Scientist: Which surface does this nanobody cover on its target, a CMP/dCMP-type deaminase domain-containing protein from Eurotiomycetes?

Colleague: Mainly one face of a helix near the N-terminus, plus a neighbouring helix from much later in the chain. All structures and outcomes here are computed, so experiments might disagree.

Scientist: The target sequence is: MTTELSTHLHYLSQCLALAACSPPKPTNFRVGAILLLRRYPTASDPDPDQQTTLDDRVLSTGYTLELRGNTHAEQCCLSKYASHHGVLEEDVGIPLQQERGDDPHAKIVMYVTMEPCGERLSGNKACATRIVETRRNGRGGIDRVYFGVKEPGTFVGESQGCKMLDAARVGWELVEGMEDEILKIAKAGHGLGEGGTNVDDISAEERQRQEEMPRNPKKRMMEI

The starting nanobody is: QVQLVESGGGVVQPGRSLRLSCAASGFTGSWPFMGWYRQAPGKQRELVAYIIPAVDIIRYADSVKGRFTISRDNSKNTMYLQMNSLKPEDTAVYYCARSSEGIPLTIYWGQGTQVTVSS

Here is the predicted structure of the unmutated complex.
């Protein structure tokens, strides 16, 4: 297993845990996302006590329906980062460039369990568009996206989302090895009923679980 | 403060078994992720097995599938790794890890326990 593969599986497993926080709905895939700053150490000998193999710092997280509205994981991730920095989402490239500082090798990376969508049926801004727009007017945004499963019904690299990333020169990679687990969580709500679009469309057991746990998005966001 | 303490490591012959434990203390709340990692000499730390409790997902690395079993006892706030049919390539320092909800995602690590498989 390559060093990068073990790192990718680490972050995608965390994204999967985030996806499991999303309420299951018939109309949504449960997705999780992590935005991070990645630095490549220049030391000749990696620190064996380091908990990650790269000098990574998590900047934000998100999961489907974490924020109000029909919100995707990538959207929640970027919106929370923007709010934390007091900027509009379209301006997150500014604080992202500040995160890199003077390190020419530092990268802004997003891990997401499922390929970013290229089109939303609602007409809302697609997640691939949101990712590309982080780079507008200054090249301060996301450099690379890793995902664990392609959007169902498409070929890897042939989806509209990946084509949009390619056109904007945002790198992407499908990380193999977690497809079954990711799809199981992503589709968990698809067997609950048809046509449900209401937040009240969760099981009584899930409703009780949510009522017994902290649900304050600000609390989750403020643990940083 | 959160602490994770691994135990159960040792030196064993190939084909034998060990059971690792990871006791957690100092945290109130839920763990969306619980996992075992290992790091062999000169290699990067790799994910071995994990549990996502909210959805009862358990996953194993291909190299240990069918030989290792991860489990938990929530009443003791303890996670386990049963390692059967041990091979020399399983030699590593084993770490438990747990993540909590939040921004950023907070990952807690134990100090590690050595497992050595040799004749």
């Amino acid at each position: 297993m390559t060093t990068e593969l073990s790192t990718h599986l680490h972050y995608l497993s965390q994204c999967l845990a985030l996806a499991a926080c999303s309420p299951p709905k018939p109309t949504n895939f449960r997705v999780g996302a992590i935005l991070l700053l990645r630095r490549y150490p220049t030391a000749s000998d990696p620190d064996p006590d380091q908990q990650t193999t790269l000098d990574d710092r998590v900047l934000s997280t998100g999961y489907t329906l974490e924020l109000r509205g029909n919100t995707h994981a990538e959207q929640c991730c970027l919106s929370k980062y923007a709010s934390h920095h007091g900027v509009l989402e379209e301006d997150v490239g500014i604080p992202l460039q500040q995160e890199r500082g003077d390190d020419p090798h530092a990268k802004i990376v997003m891990y997401v369990t499922m390929e970013p969508c290229g089109e939303r049926l609602s007409g809302n801004k697609a997640c691939a568009t949101r990712i590309v727009e982080t780079r507008r007017n200054g090249r301060g945004g996301i450099d690379r996206v890793y995902f664990g499963v392609k959007e169902p019904g498409t070929f890897v690299g042939e989806s509209q989302g990946c084509k949009m990333l390619d056109a904007a020169r945002v790198g992407w990679e499908l990380v193999e090895g977690m497809e079954d687990e990711i799809l199981k969580i992503a589709k968990a709500g698809h067997g609950l009923g048809e046509g449900g679009t209401n937040v009240d469309d969760i099981s009584a057991e899930e409703r009780q679980r949510q009522e017994e746990m902290p649900r304050n998005p600000k609390k989750r966001m403020m643990e940083i | 403060q959160v602490q994770l303490v691994e135990s159960g490591g040792g030196v064993v012959q190939p084909g034998r078994s060990l059971r690792l434990s990871c006791a957690a203390s100092g945290f109130t709340g839920s763990w969306p992720f619980m996992g075992w990692y290992r790091q062999a000499p000169g290699k990067q730390r790799e994910l071995v097995a994990y549990i996502i409790p909210a959805v009862d997902i358990i996953r194993y690395a291909d190299s240990v599938k069918g030989r290792f079993t991860i489990s938990r006892d929530n009443s003791k706030n303890t996670m386990y790794l049963q390692m059967n049919s041990l091979k020399p390539e399983d030699t590593a320092v084993y770490y438990c890890a747990r993540s909590s909800e939040g921004i950023p995602l907070t990952i807690y690590w134990g100090q590690g326990t050595q497992v050595t498989v040799s004749s």

Numbering is sequential along each chain, with no antibody scheme. Each step is compared with the baseline, the best design so far. How does S99D/I103L stack up against the start?

Colleague: Far behind in predicted binding. In the binder's CDR3, Ser99 hydrogen-bonds to target Gln14, and Ile103 rests against target Lys80. The variant has no reliable placement, and either mutation could be responsible.

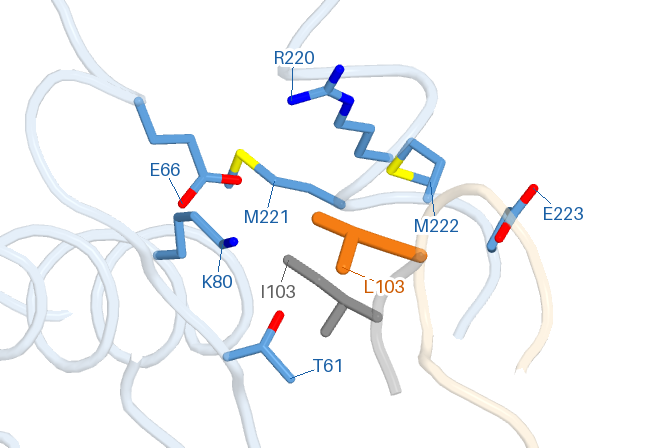
I103L on the earlier pose near target Thr61 and Lys80, with the old side chain gray, the new one orange and target residues blue. Only one of the repeated predictions is pictured each time, with dashes for its possible hydrogen bonds; the discussion ignores those that don't recur across predictions.

Scientist: Is S100N/G102R an upgrade?

Colleague: No, it's a predicted sideways move, so the baseline stays. Binder Gly102 only grazes target Thr61, and Ser100, Asn100 and Arg102 find no lasting partner. Elsewhere, the backbone of binder Arg45 gains a hydrogen bond to target Ser6, while binder Pro104 leaves target Val58.

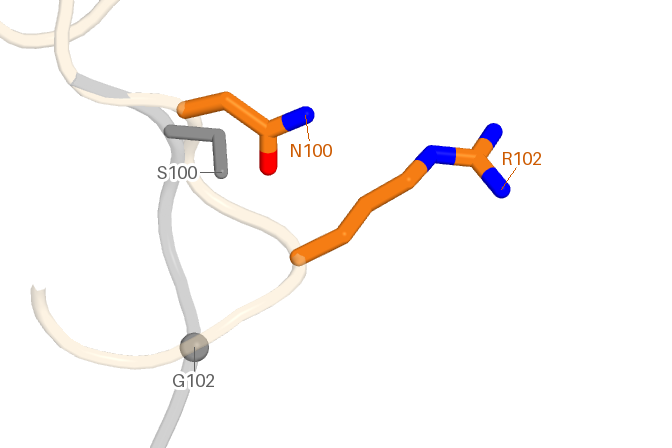
S100N/G102R with the old binder laid onto the new pose, and no target residue near enough to draw.

Scientist: After S99F/P104Q, does the binder attach better?

Colleague: No, it's expected to attach less well. This replaces the binder's serine bonded to target Gln14 and its proline against target Val58, and no dependable pose emerges. Phenylalanine cannot make serine's hydrogen bond, though the proline's loss may matter too.

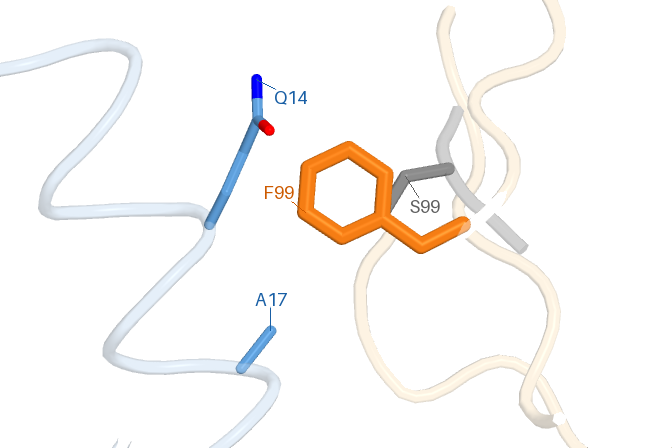
S99F beside target Gln14 and Ala17.

Scientist: True or false: with I52N/E101D, the binder no longer binds as well as the baseline.

Colleague: True, predicted binding is far weaker, and the placement is uncertain. Binder Ile52, in CDR2, sits on target Leu16 and Ala17, whereas binder Glu101 just brushes target Cys21. A polar amide probably suits that greasy patch poorly, but this step doesn't separate the mutations.

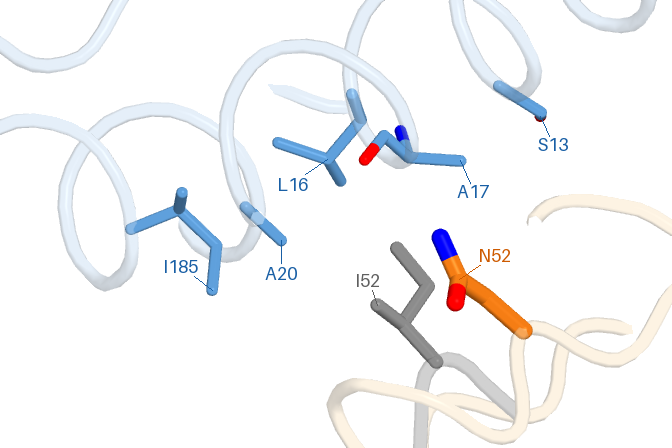
I52N among target Leu16, Ala17 and Ala20.

Scientist: Does S99K leave the target bound more firmly?

Colleague: No, far less firmly in the prediction. Lysine replaces the hydroxyl bonded to target Gln14, and the binder can't be placed confidently. This mutation comes alone, which suggests that a long, charged side chain doesn't fit here.

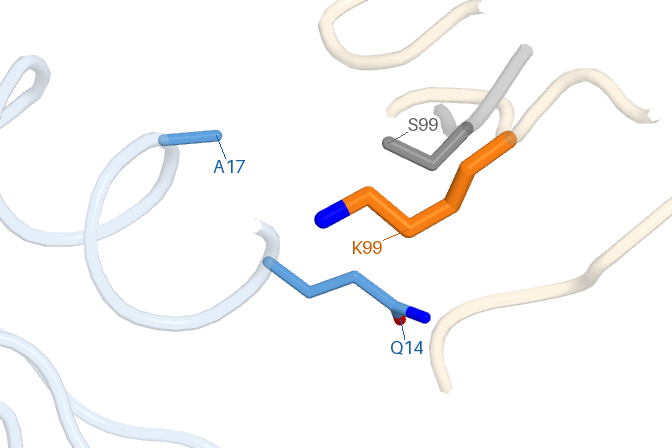
S99K next to target Gln14 and Ala17.

Scientist: True or false: S30M/R59H would boost affinity.

Colleague: True, predicted affinity goes up, and this becomes the baseline. Binder Arg59 makes a salt bridge with target Glu181 and a hydrogen bond to the backbone of target Gly177. His59 lies against Glu181 and hydrogen-bonds to it instead. Binder position 30 has no stable contact either way, while binder Pro104 and Trp109 lose target Val58 and His10, respectively. The contacts don't readily explain the gain.

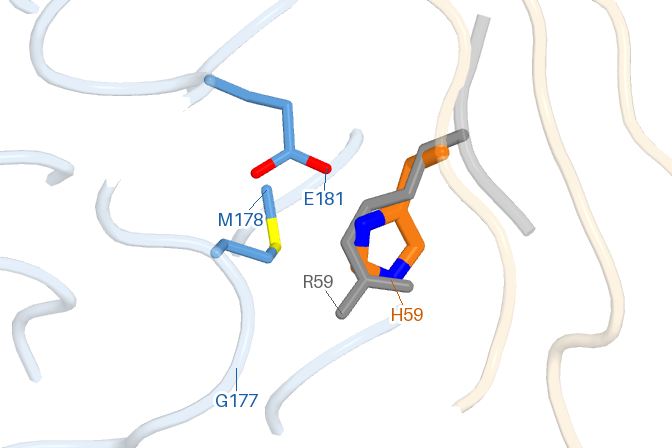
R59H with target Gly177, Met178 and Glu181.

Scientist: How does Y50D/L105F compare with that baseline?

Colleague: Far behind on computed binding, with no trustworthy pose. In the baseline, binder Tyr50 covers target Ser13, Leu16 and Met178, and binder Leu105 meets target Val58. Trading an aromatic ring for a small acid could cost that cover, or the larger phenylalanine could crowd its site.

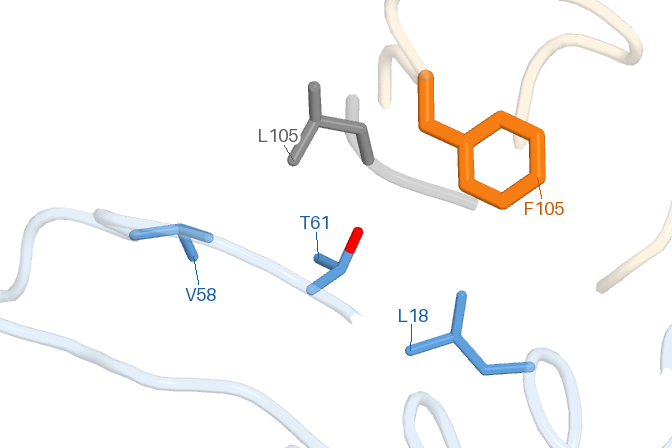
L105F on the earlier pose, near target Leu18, Val58 and Thr61.

Scientist: Is P104T an upgrade?

Colleague: Yes, a predicted upgrade, and it's carried forward. Binder Pro104 leans on target Leu18 in this baseline, while Thr104 only skims target Val58 and Leu59. However, the backbone of binder Ile103 gains a hydrogen bond to target Thr61. Removing proline's rigid ring may let the loop settle differently.

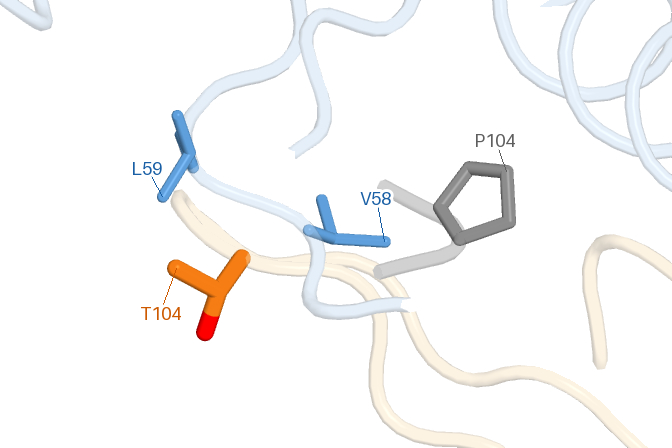
P104T near target Val58 and Leu59, with the old binder laid onto the new pose.

Scientist: Does the binder attach better after S99T?

Colleague: No, it's modelled to attach about as before, so serine stays. The pose shifts, but threonine keeps the hydrogen bond to target Gln14. A small side chain with a hydroxyl seems to be what this position needs.

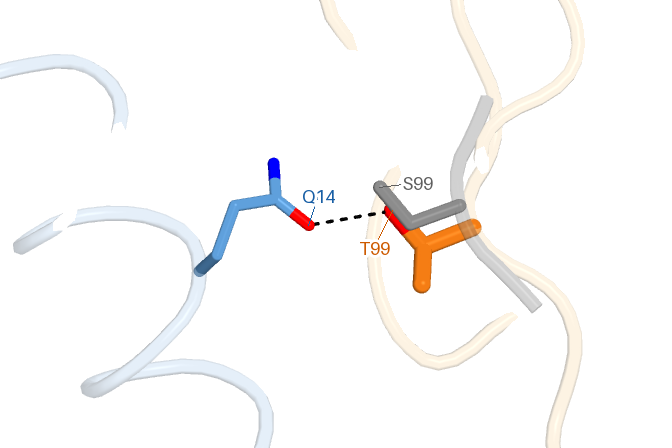
S99T beside target Gln14.

Scientist: True or false: with P32M/Y50K, binding falls short of the baseline.

Colleague: True, it's predicted to fall far short. Binder Pro32 hardly reaches target Ala17, and binder Tyr50 lies against target Ser13. The variant's contacts are uncertain. Both charged replacements of Tyr50 accompany large losses, hinting that the ring matters, but neither comes alone.

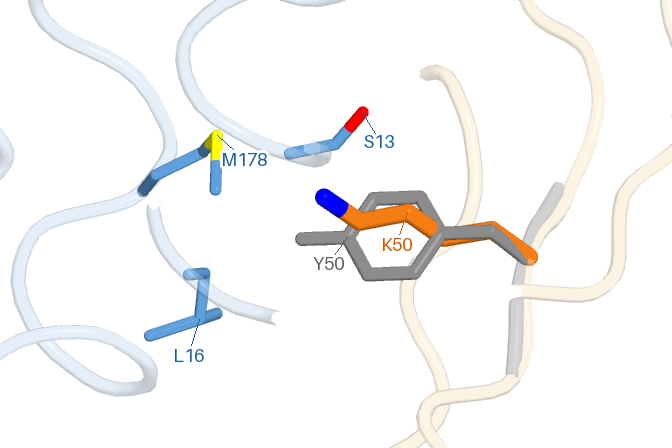
Y50K on the earlier pose, with target Ser13, Leu16 and Met178.

Scientist: Is the target held more firmly with I52K/V55W?

Colleague: No, the expected hold is far weaker, without a convincing pose. Binder Ile52 and Val55 cover a hydrophobic patch formed by target Leu16, Ala17, Ala20 and Ile185. Burying a charge there, adding tryptophan's bulk, or both could spoil the fit.

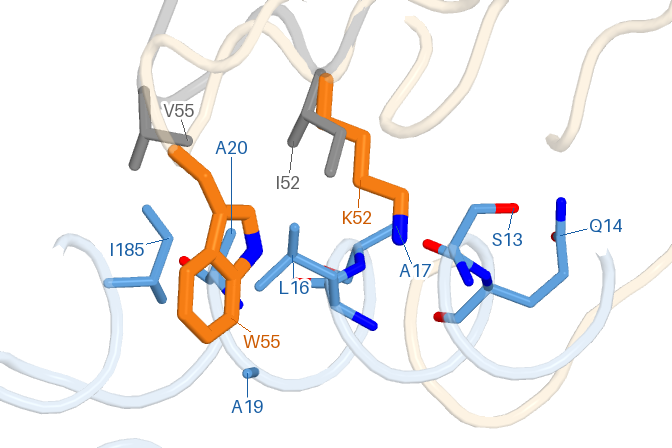
I52K/V55W on the earlier pose, around target Leu16, Ala17, Ala20 and Ile185.

Scientist: True or false: F33T/I103L would raise affinity.

Colleague: False; computed affinity drops sharply, and the placement is unresolved. Binder Phe33, in CDR1, lies across target Ser13 and Gln14, a span threonine may be too small to cover. Binder Ile103 bonds to target Thr61 through its backbone, which leucine could in principle do too. Still, both variants containing I103L fare badly, so either mutation may contribute.

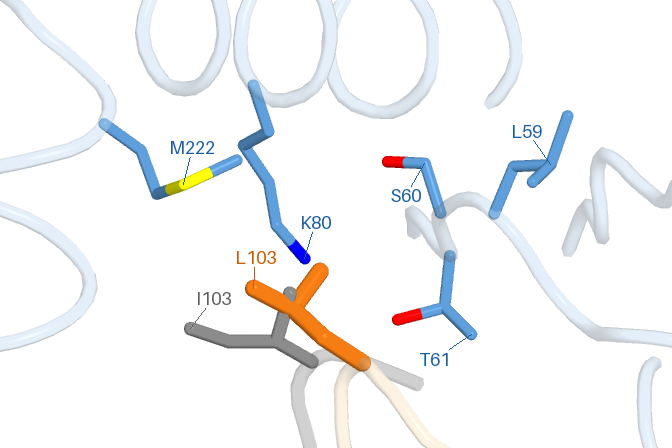
I103L near target Leu59, Ser60 and Thr61.

Scientist: Where does I107H stand against the baseline?

Colleague: Far behind in predicted binding. Binder Ile107 lightly contacts target His10, and His107 lightly contacts both His10 and Gln14. Such faint contacts don't explain so large a loss.

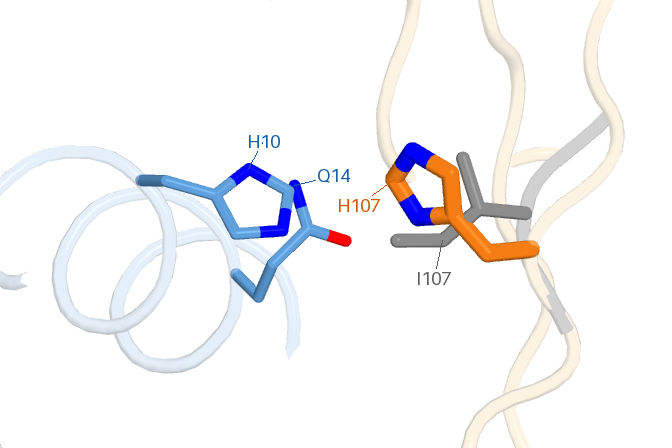
I107H beside target His10 and Gln14.

Scientist: Is M30S/F33Y an upgrade?

Colleague: Yes, it's a predicted upgrade and the new baseline. Binder position 30 returns to serine, still without a steady partner. Binder Tyr33 keeps the ring against target Ser13 and Gln14, reaches Ala17 and adds a hydrogen bond to Ser13. Binder Leu47 also meets target Leu9. The added hydroxyl is a plausible cause, though F33Y isn't tested alone.

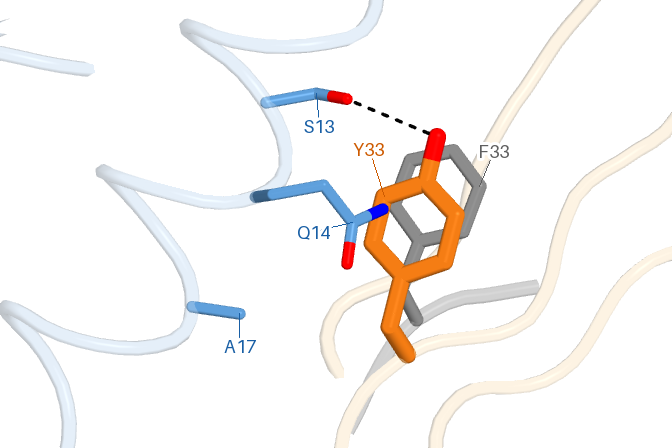
F33Y with target Ser13, Gln14 and Ala17.

Scientist: After V55I, does the binder attach better?

Colleague: No, it's predicted to attach less well, so valine stays. Both side chains nestle against target Ala20 and Ile185, so the contacts give no clear reason. Perhaps the extra carbon crowds a snug site.

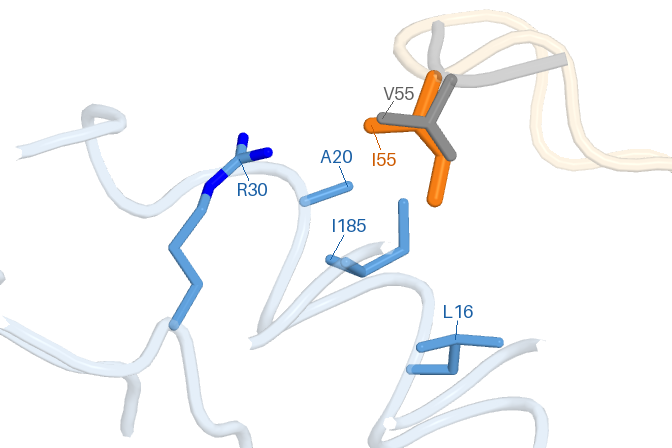
V55I among target Leu16, Ala20, Arg30 and Ile185.

Scientist: True or false: with I57T, the binder no longer binds as well.

Colleague: False; it's expected to bind about as well, and the baseline is unchanged. Binder Ile57 touches target Glu181, Lys184 and Ile185, while Thr57 keeps only Glu181. The lost contacts apparently contribute little.

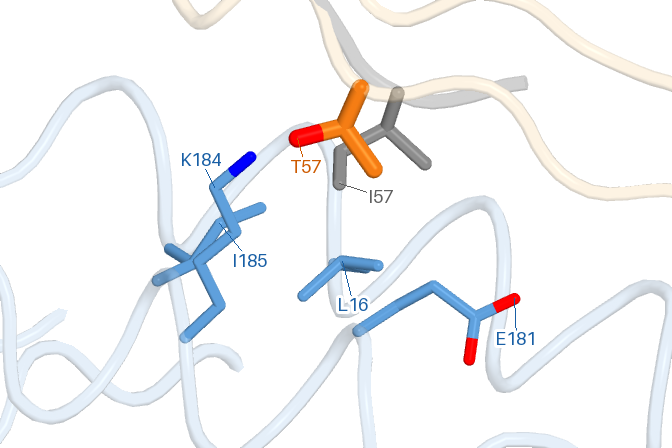
I57T near target Glu181, Lys184 and Ile185.

Scientist: Which design is best overall?

Colleague: The one carrying F33Y/R59H/P104T. It's predicted to bind far better than the start, with a confidently modelled interface. Its sequence is: QVQLVESGGGVVQPGRSLRLSCAASGFTGSWPYMGWYRQAPGKQRELVAYIIPAVDIIHYADSVKGRFTISRDNSKNTMYLQMNSLKPEDTAVYYCARSSEGITLTIYWGQGTQVTVSS

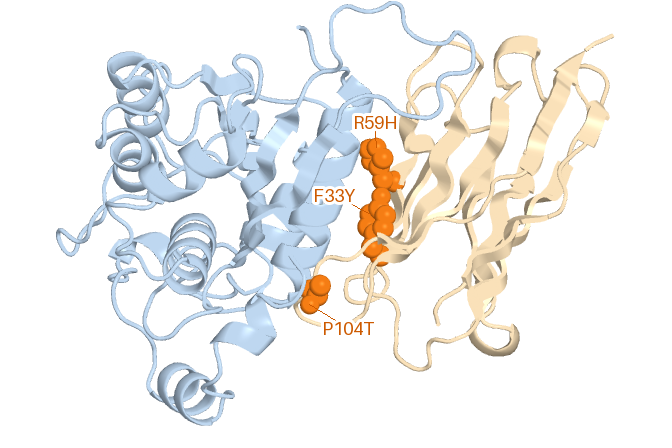
The final complex, with the target pale blue, the binder pale orange and the side chains of F33Y/R59H/P104T as orange spheres.

Scientist: So what does this target want from a binder?

Colleague: Along the target's N-terminal helix, the predictions favor aromatic cover with hydrogen bonds: binder Tyr33 and Tyr50 at target Ser13, and binder Tyr37 at target His10. Target Gln14 is flanked by binder Leu105 and Ile107. Binder position 99 does best with serine or threonine, although its bond to Gln14 isn't evident in the final complex.

The target's hydrophobic patch appears to suit aliphatic side chains, with isoleucine at binder position 52 and compact valine at 55. The favored design also has histidine at 59, bonding to target Glu181, and threonine in place of proline at 104. Binder positions 57, 100 and 102 seem more forgiving.

The predictions argue against S99K, I107H and even the conservative V55I. Less certainly, because the evidence comes from paired mutations, they discourage charge at binder position 50, polar or charged residues at 52, losing the ring at 33 and leucine at 103.